The target was a 3-amino-5-hydroxybenzoic acid synthesis related protein from Actinomycetes.

Target sequence: MTTAVLFDLDGTIIDSEPIATQAFRAAYVECGGLGEAPVDRFLAMAGRPFEEIVAELRLPPAIVGRFRSRSQEQAHKVQIFPGMWRVLTEAARRGARIGVITGKDRPRTEHVMSLLGLTSVCHDLVTPSDPPRPKPAPDGVWWLCERFDVAPRNAILIGDSCADIAAGNAAGVRTVACLWGAGRLDDLKAEGPDQFVSSPWQLDAMLRDLLEDPS

Starting minibinder sequence: MRKKKFKYLFKKLEEAFDPKIVKPIKDFYEKNPPSPKLIAGLQMLLNSKLDGIDDPEFIRDAVLQFLDDNPDFPEKEKKFLIKLIDLAVKE

This is the structural model for those sequences.
Amino acid sequence: MTTAVLFDLDGTIIDSEPIATQAFRAAYVECGGLGEAPVDRFLAMAGRPFEEIVAELRLPPAIVGRFRSRSQEQAHKVQIFPGMWRVLTEAARRGARIGVITGKDRPRTEHVMSLLGLTSVCHDLVTPSDPPRPKPAPDGVWWLCERFDVAPRNAILIGDSCADIAAGNAAGVRTVACLWGAGRLDDLKAEGPDQFVSSPWQLDAMLRDLLEDPS
Amino acid sequence: MRKKKFKYLFKKLEEAFDPKIVKPIKDFYEKNPPSPKLIAGLQMLLNSKLDGIDDPEFIRDAVLQFLDDNPDFPEKEKKFLIKLIDLAVKE
């Protein structure tokens, strides 16, 4: 029986929040923003496609391109969270199909995954442009399950944002909330994940319990 | 972009591995820019070291599978990557 293990990228696998915040501040100023960039509101919407965040903040659409350019300039500094490489490689070794589902656009996602060696362990990728509706809708989760030929009951979605938990719950997959990313604990609790993990090492232990050792 | 990643990656490699192993490789590639695939392979090695993956066969197999999936990988860079893995395993 094959298990699909689906991960959010930013805030779950990769520690990108400092780079994203820096890029957002720069894009805000460069596109004529007044006062301080609304970083707290930006972070509260983590996991959503950036175009939706810009619209919600009523910011100029030009910020999208600038943010993406500034993020790409600093992509070389992004690193995988300590422990997450072990999580991914061990799950893959145990026969899981590893998918990434993200609110990040495809060009930046492919770039950072390539720089970090993640394309060698992650089997498929869904970005906001791929499914009819992006996270928090379930469409991307169903899309990966179908491509992996895995029923939703044999899939797990692991993420750090309410958008992840909502998408997984709506898709009928097991949901695991990660506490080292952007989402606040109270907000994540309200979304009703099946489990919480406080570290990549706890996540590794949980997945080892769920996945068969092939030896 | 490759030059920025190279500098950042080798700074991290020098922190994670014996500098006597890393520095000659860094000095060579400062003059001979590495391919994107070599950078990815070195990043995979760094990832494994930082996460305490200490099974030398697992690390070697993962990197060799990556190289097999990328058959246009430059042969001399393949040899360097394999040599670095072998040296890292001895630590």

Every structure and binding effect described here was predicted by computation, and none was measured at the bench.

The first step made the swaps K4Y/D51Q in the starting binder, which served as the parent sequence. K4, in helix 1, rested against target H76, while D51, in helix 3, hydrogen-bonded to the backbone of target G83, W85 and R86. Predicted affinity fell sharply, and the swaps were dropped. The variant could not be placed reliably on the target. Aspartate suits the exposed backbone NH groups at the start of a helix, so losing D51 was a plausible cause, although K4Y may have contributed.

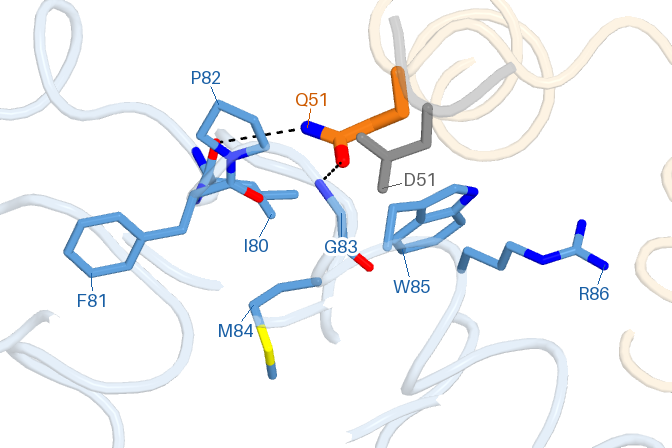
D51Q near target G83, W85 and R86, with the old side chain in gray, the new one in orange and target residues in blue. Throughout, dashed lines are the polar contacts of just the one model drawn; the discussion ignores those that don't recur across predictions.

Next came A40L/F66L. A40, in helix 3, grazed target S114 and G117, and F66, in helix 4, just reached target S120. The pair ranked worse than the parent sequence and was not kept. L40 settled against target G117, but L66 had no lasting contact. Losing the aromatic ring may have outweighed the added packing, though the two effects were not separated.

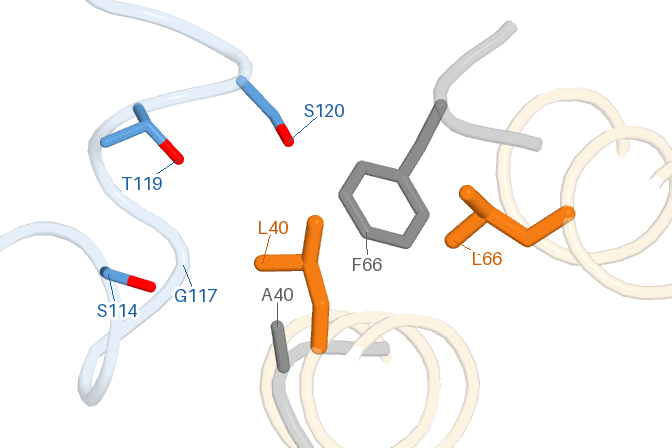
A40L/F66L with target S114, G117 and S120.

K5Y/D51Q replaced the helix 1 lysine that lay against target H76 and L115, together with the aspartate that held the backbone of target G83, W85 and R86. Predicted binding was much weaker, and the parent sequence stood. No dependable binding arrangement emerged. This again cast suspicion on D51Q, but that swap was never tested alone.

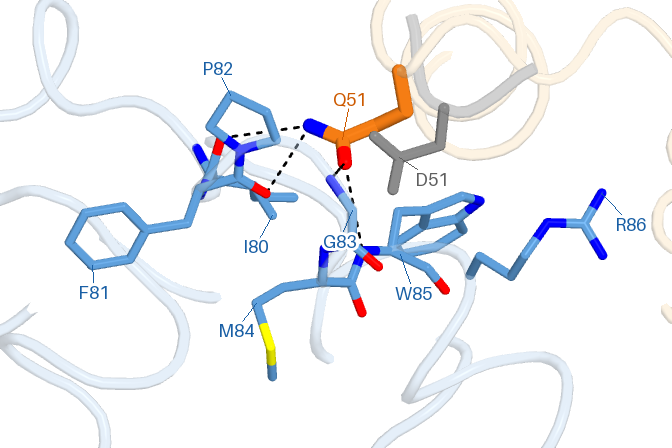
D51Q beside the target stretch from I80 to R86.

K5Y was then tried by itself, changing only the lysine next to target H76 and L115. It was predicted to be very harmful and was discarded. Y5 kept both neighbours and even added a hydrogen bond to the backbone of target L115, so the contacts did not explain the loss. The result did show that D51Q need not have been the only problem in the preceding step.

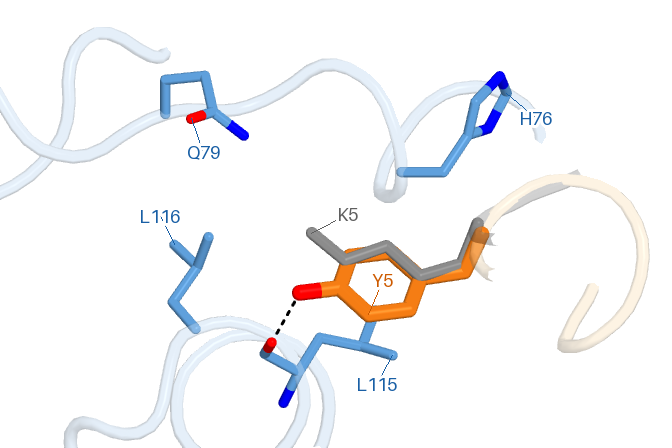
K5Y with target H76 and L115.

The following step was L46G/F66L. L46, in helix 3, made only glancing contact with target Q79, as F66 did with target S120. The variant ranked far worse and was set aside. Its position on the target was uncertain. Glycine tends to destabilize helices, and both swaps removed hydrophobic bulk, so the binder's own fold may have suffered.

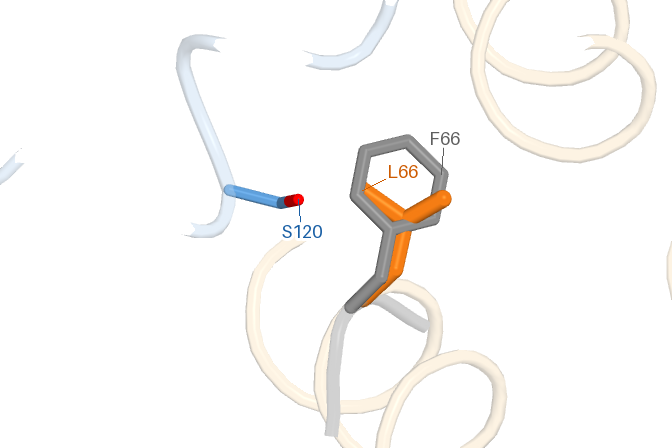
F66L near target S120, with the variant laid onto the pose of the parent sequence.

K5L/A40I changed the lysine lying on target H76 and L115 and the alanine that skimmed target S114 and G117. This design was expected to be a much weaker binder and was not carried forward. L5 retained the lysine's partners, I40 only brushed target S114, and binder D51 stopped packing against target R86. Together with K5Y, this suggested that position 5 preferred a flexible, charged side chain, although the branched isoleucine could also have been responsible.

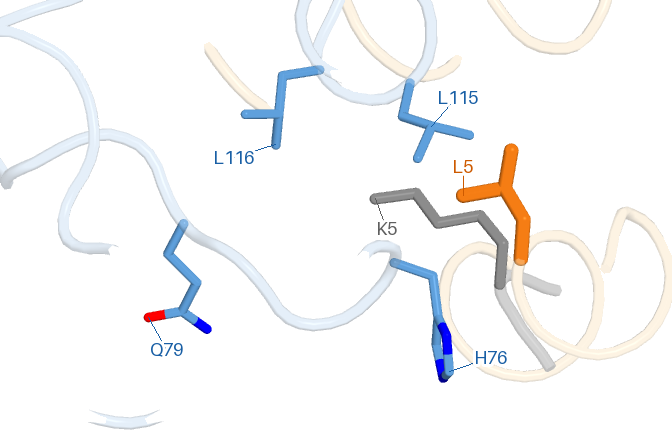
K5L with target H76, Q79 and L115.

A40Y put an aromatic ring in place of the alanine that lightly touched target S114 and G117. Predicted affinity was essentially unchanged, so the parent sequence was retained. Y40 packed against both residues, binder D51 and F58 gained packing with target W85, and binder D55 formed a salt bridge to target R86, while binder I53 lost its contact with that arginine. There was apparently room for a large side chain here, but the extra contacts brought no clear advantage.

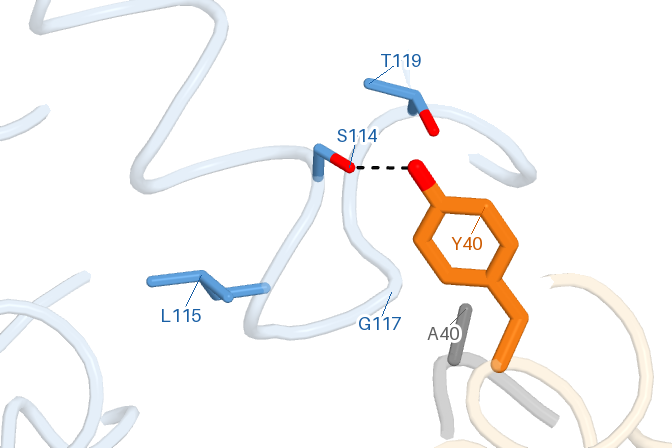
A40Y with target S114 and G117.

At the binder's N-terminus, M1K replaced a methionine that leaned on target Q72. Predicted binding was weaker, and methionine stayed. K1 found no stable partner, probably because a charged side chain on a flexible end was more readily drawn into solvent.

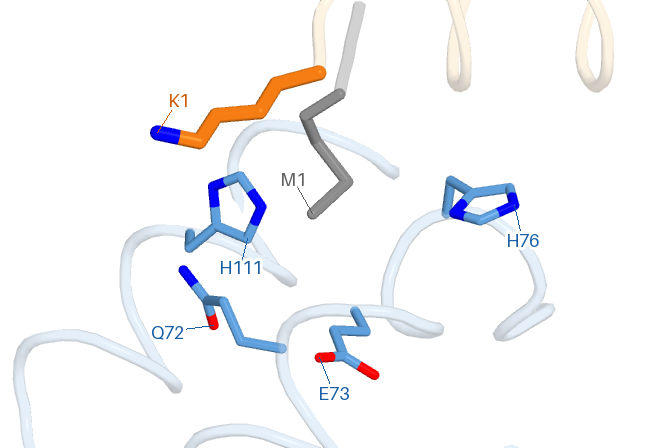
M1K with target Q72, E73 and H76.

D69K reversed the charge of a helix 4 residue that had no consistent contact with the target. Predicted affinity rose, and this variant became the parent sequence. K69 hydrogen-bonded to the backbone of target S120. The likely reason was that lysine has both the reach and the donor group to engage a backbone carbonyl, which aspartate lacks.

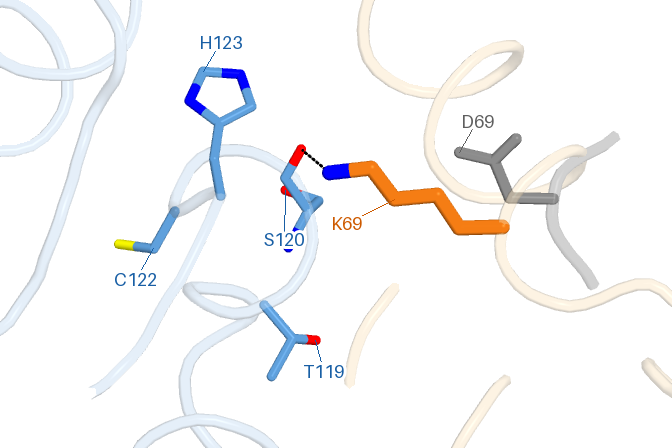
D69K with target T119, S120 and H123.

Also in helix 4, F58W enlarged the ring that sat against target T89 and R93. The swap was predicted to be strongly harmful and was rejected. W58 touched the same residues, but a hydrogen bond between binder Q43 and target Q79, present in the parent sequence, disappeared. The bulkier indole may have shifted the binder enough to disturb another part of the interface.

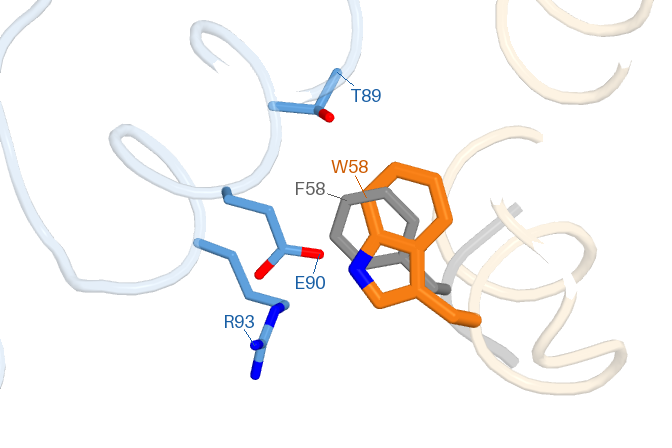
F58W with target T89, E90 and R93.

Y8A trimmed the helix 1 tyrosine that lay across target H76, K77 and Q79. It ranked worse, so tyrosine was kept. A8 scarcely reached target H76. Elsewhere, binder Q43 lost its bond to target Q79, and binder I53 and F58 lost their packing on target R86 and R93, respectively. The ring therefore seemed to help seat the whole binder as well as cover its own patch.

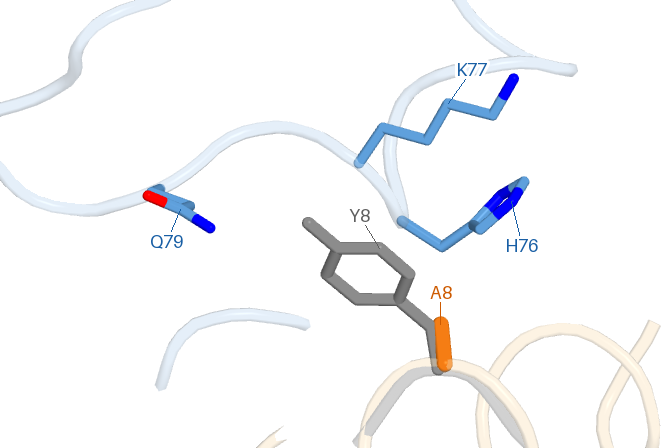
Y8A with target H76, K77 and Q79.

K5Y was tested again, now with K69 present, at the lysine flanked by target H76 and L115. Predicted affinity fell steeply, leaving the parent sequence as it was. Y5 once more kept those contacts and bonded to the backbone of target L115. However, binder Y8 and Q43 lost their interactions with target Q79, and binder F66 no longer packed against target S120. Fitting the ring may have come at the expense of these other contacts.

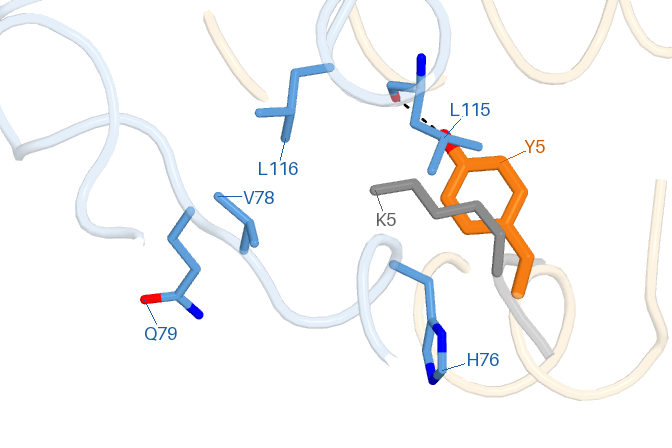
K5Y with target H76, Q79 and L115.

F66R exchanged the helix 4 phenylalanine, which in this parent sequence rested on target S120, for arginine. The swap was predicted to be harmless but offered no gain, and it was not adopted. R66 preserved the packing and added a hydrogen bond to the backbone of target S120, while binder Y8 lost contact with target Q79. The gain and the loss may have roughly cancelled.

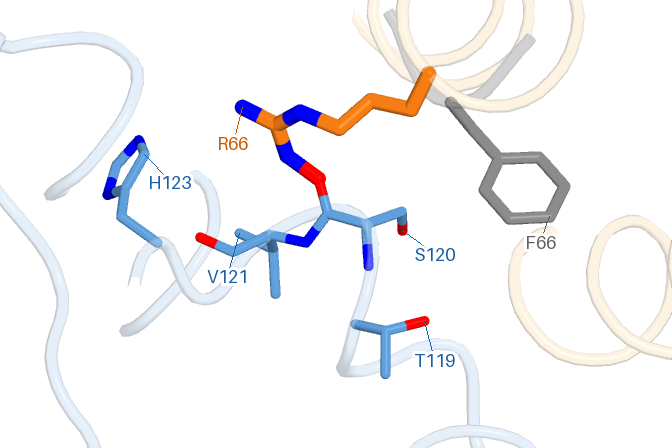
F66R with target T119, S120 and H123.

Q43N/M44I altered two neighbours in helix 3. Q43 hydrogen-bonded to target Q79 and touched target L116, and M44 lay against target W85 and S120. The variant was expected to be a stronger binder and took over as the parent sequence. N43 stayed on target L116 but bonded to the backbone of target L115, I44 packed against target W85 and G117, and binder N47 gained contact with target I80. In helix 1, K4, K5 and Y8 lost their packing on target H76, L115 and Q79, respectively. The shorter side chains may have let helix 3 sit closer, though neither swap could be credited alone.

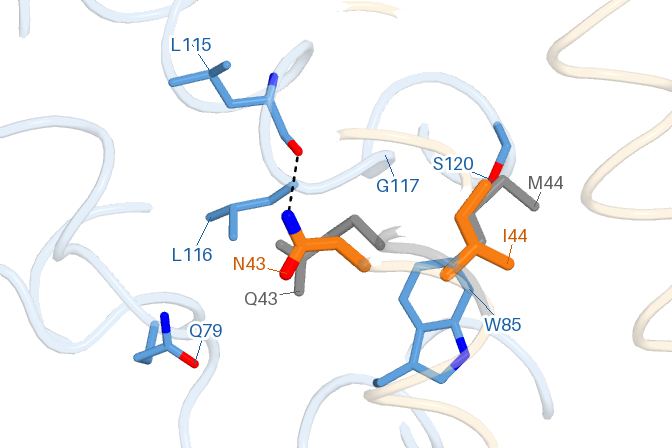
Q43N/M44I with target Q79, W85, L115, L116 and G117.

K12R changed a helix 1 lysine that rested against target Q79. It ranked better and was carried forward. R12 maintained the packing and added a hydrogen bond to the same glutamine. Arginine's broad guanidinium group probably met the glutamine more easily while preserving the positive charge.

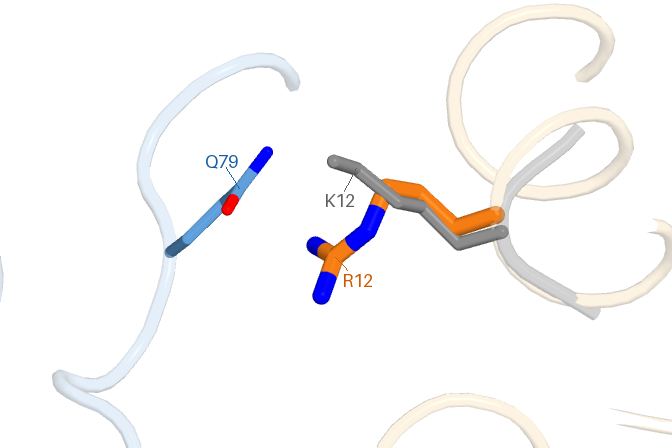
K12R with target Q79.

Back in helix 3, A40S/N43D replaced the alanine that lightly brushed target S114 through G117 and the asparagine that touched target L116 and bonded to the backbone of target L115. Predicted binding was far weaker, and both swaps were abandoned. The modelled complex was too uncertain to assign contacts. An aspartate side chain normally cannot donate a hydrogen bond to a backbone carbonyl, and its charge is costly to bury beside a leucine. That made N43D the likelier cause, without ruling out A40S.

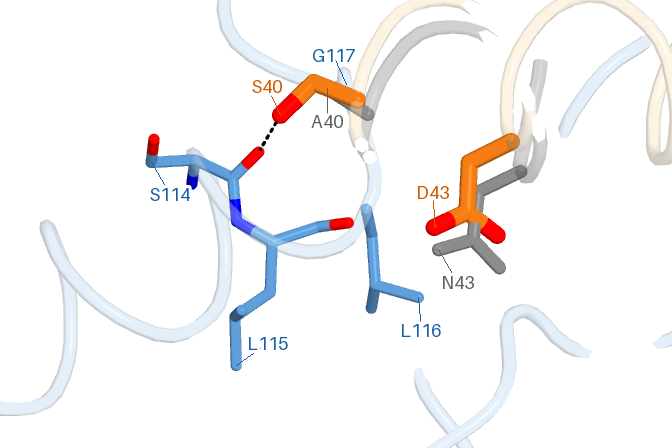
A40S/N43D with target S114, L115, L116 and G117.

N47Q lengthened the helix 3 asparagine that nestled against target I80 and W85. The design ranked much worse, and asparagine remained. Q47 had the same partners, so the contacts gave no explanation. One possibility was that the site had too little room for an extra methylene group.

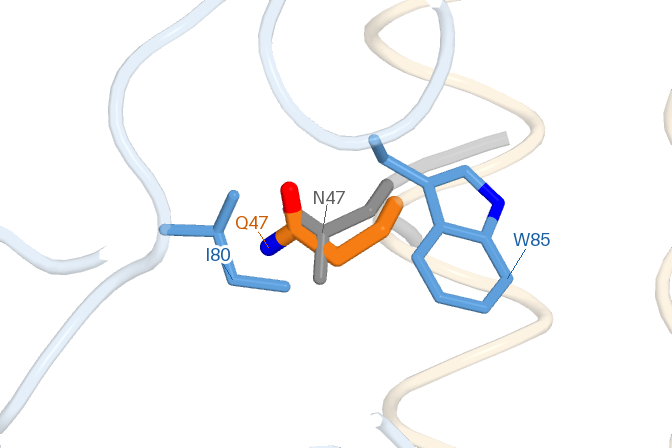
N47Q with target I80 and W85.

A62L/Q65N changed two helix 4 residues, neither of which made persistent contact with the target. The pair was predicted to be helpful and entered the parent sequence. L62 reached target T89, and N65 hydrogen-bonded to the backbone of target S120. Added hydrophobic packing, a better placed amide or both could have accounted for the gain.

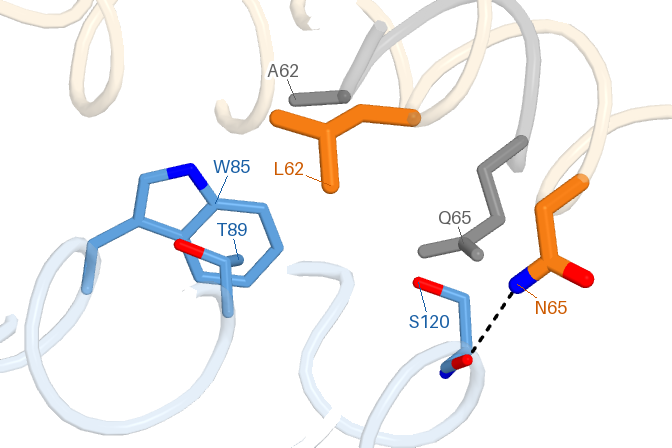
A62L/Q65N with target W85, T89 and S120.

The best design overall carried K12R/Q43N/M44I/A62L/Q65N/D69K. It ranked far better than the starting binder, and its interface was predicted with confidence.

Final sequence: MRKKKFKYLFKRLEEAFDPKIVKPIKDFYEKNPPSPKLIAGLNILLNSKLDGIDDPEFIRDLVLNFLDKNPDFPEKEKKFLIKLIDLAVKE

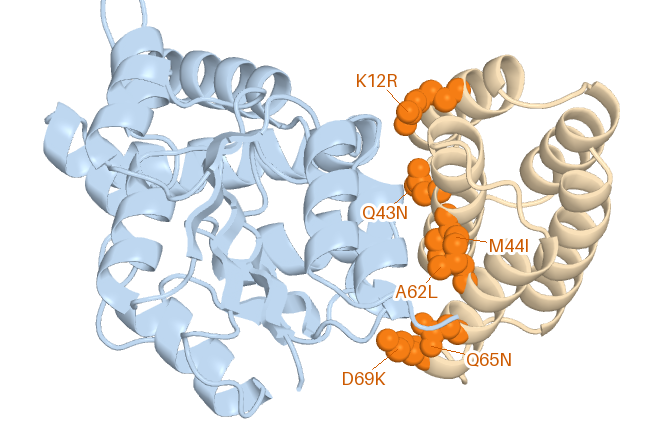
The final complex, with the target in pale blue, the binder in pale orange and the side chains that differ from the start as orange spheres.

The predictions favored a binder that paired hydrogen bonds to the target's backbone with closely fitted packing. In helix 3, this meant an aspartate at 51 for the backbone of target G83, W85 and R86, and a short neutral donor at 43 for the backbone of target L115. Target W85 was met by a hydrophobic I44, a compact N47 and a hydrogen bond from S48, while the binder's G52 and I53 engaged target R86. Helix 4 did best with phenylalanine at 58 and leucine at 62 against target T89, and with the donors N65 and K69 directed at the backbone of target S120. In helix 1, the preferred residues were lysine at 5 by target E73 and H76, tyrosine at 8 on target K77, and arginine at 12 on target Q79.

Tyrosine at binder position 40 and arginine at 66 were tolerated without benefit. The predictions disfavored tyrosine at 5, larger side chains at 47 and 58, alanine at 8 and lysine at 1. Glutamine at 51, aspartate at 43, glycine at 46 and leucine at 5 or 66 also looked worth avoiding, though they were seen only in paired swaps. A new local contact did not by itself make predicted binding stronger, so each swap had to be judged by its effect on the whole interface.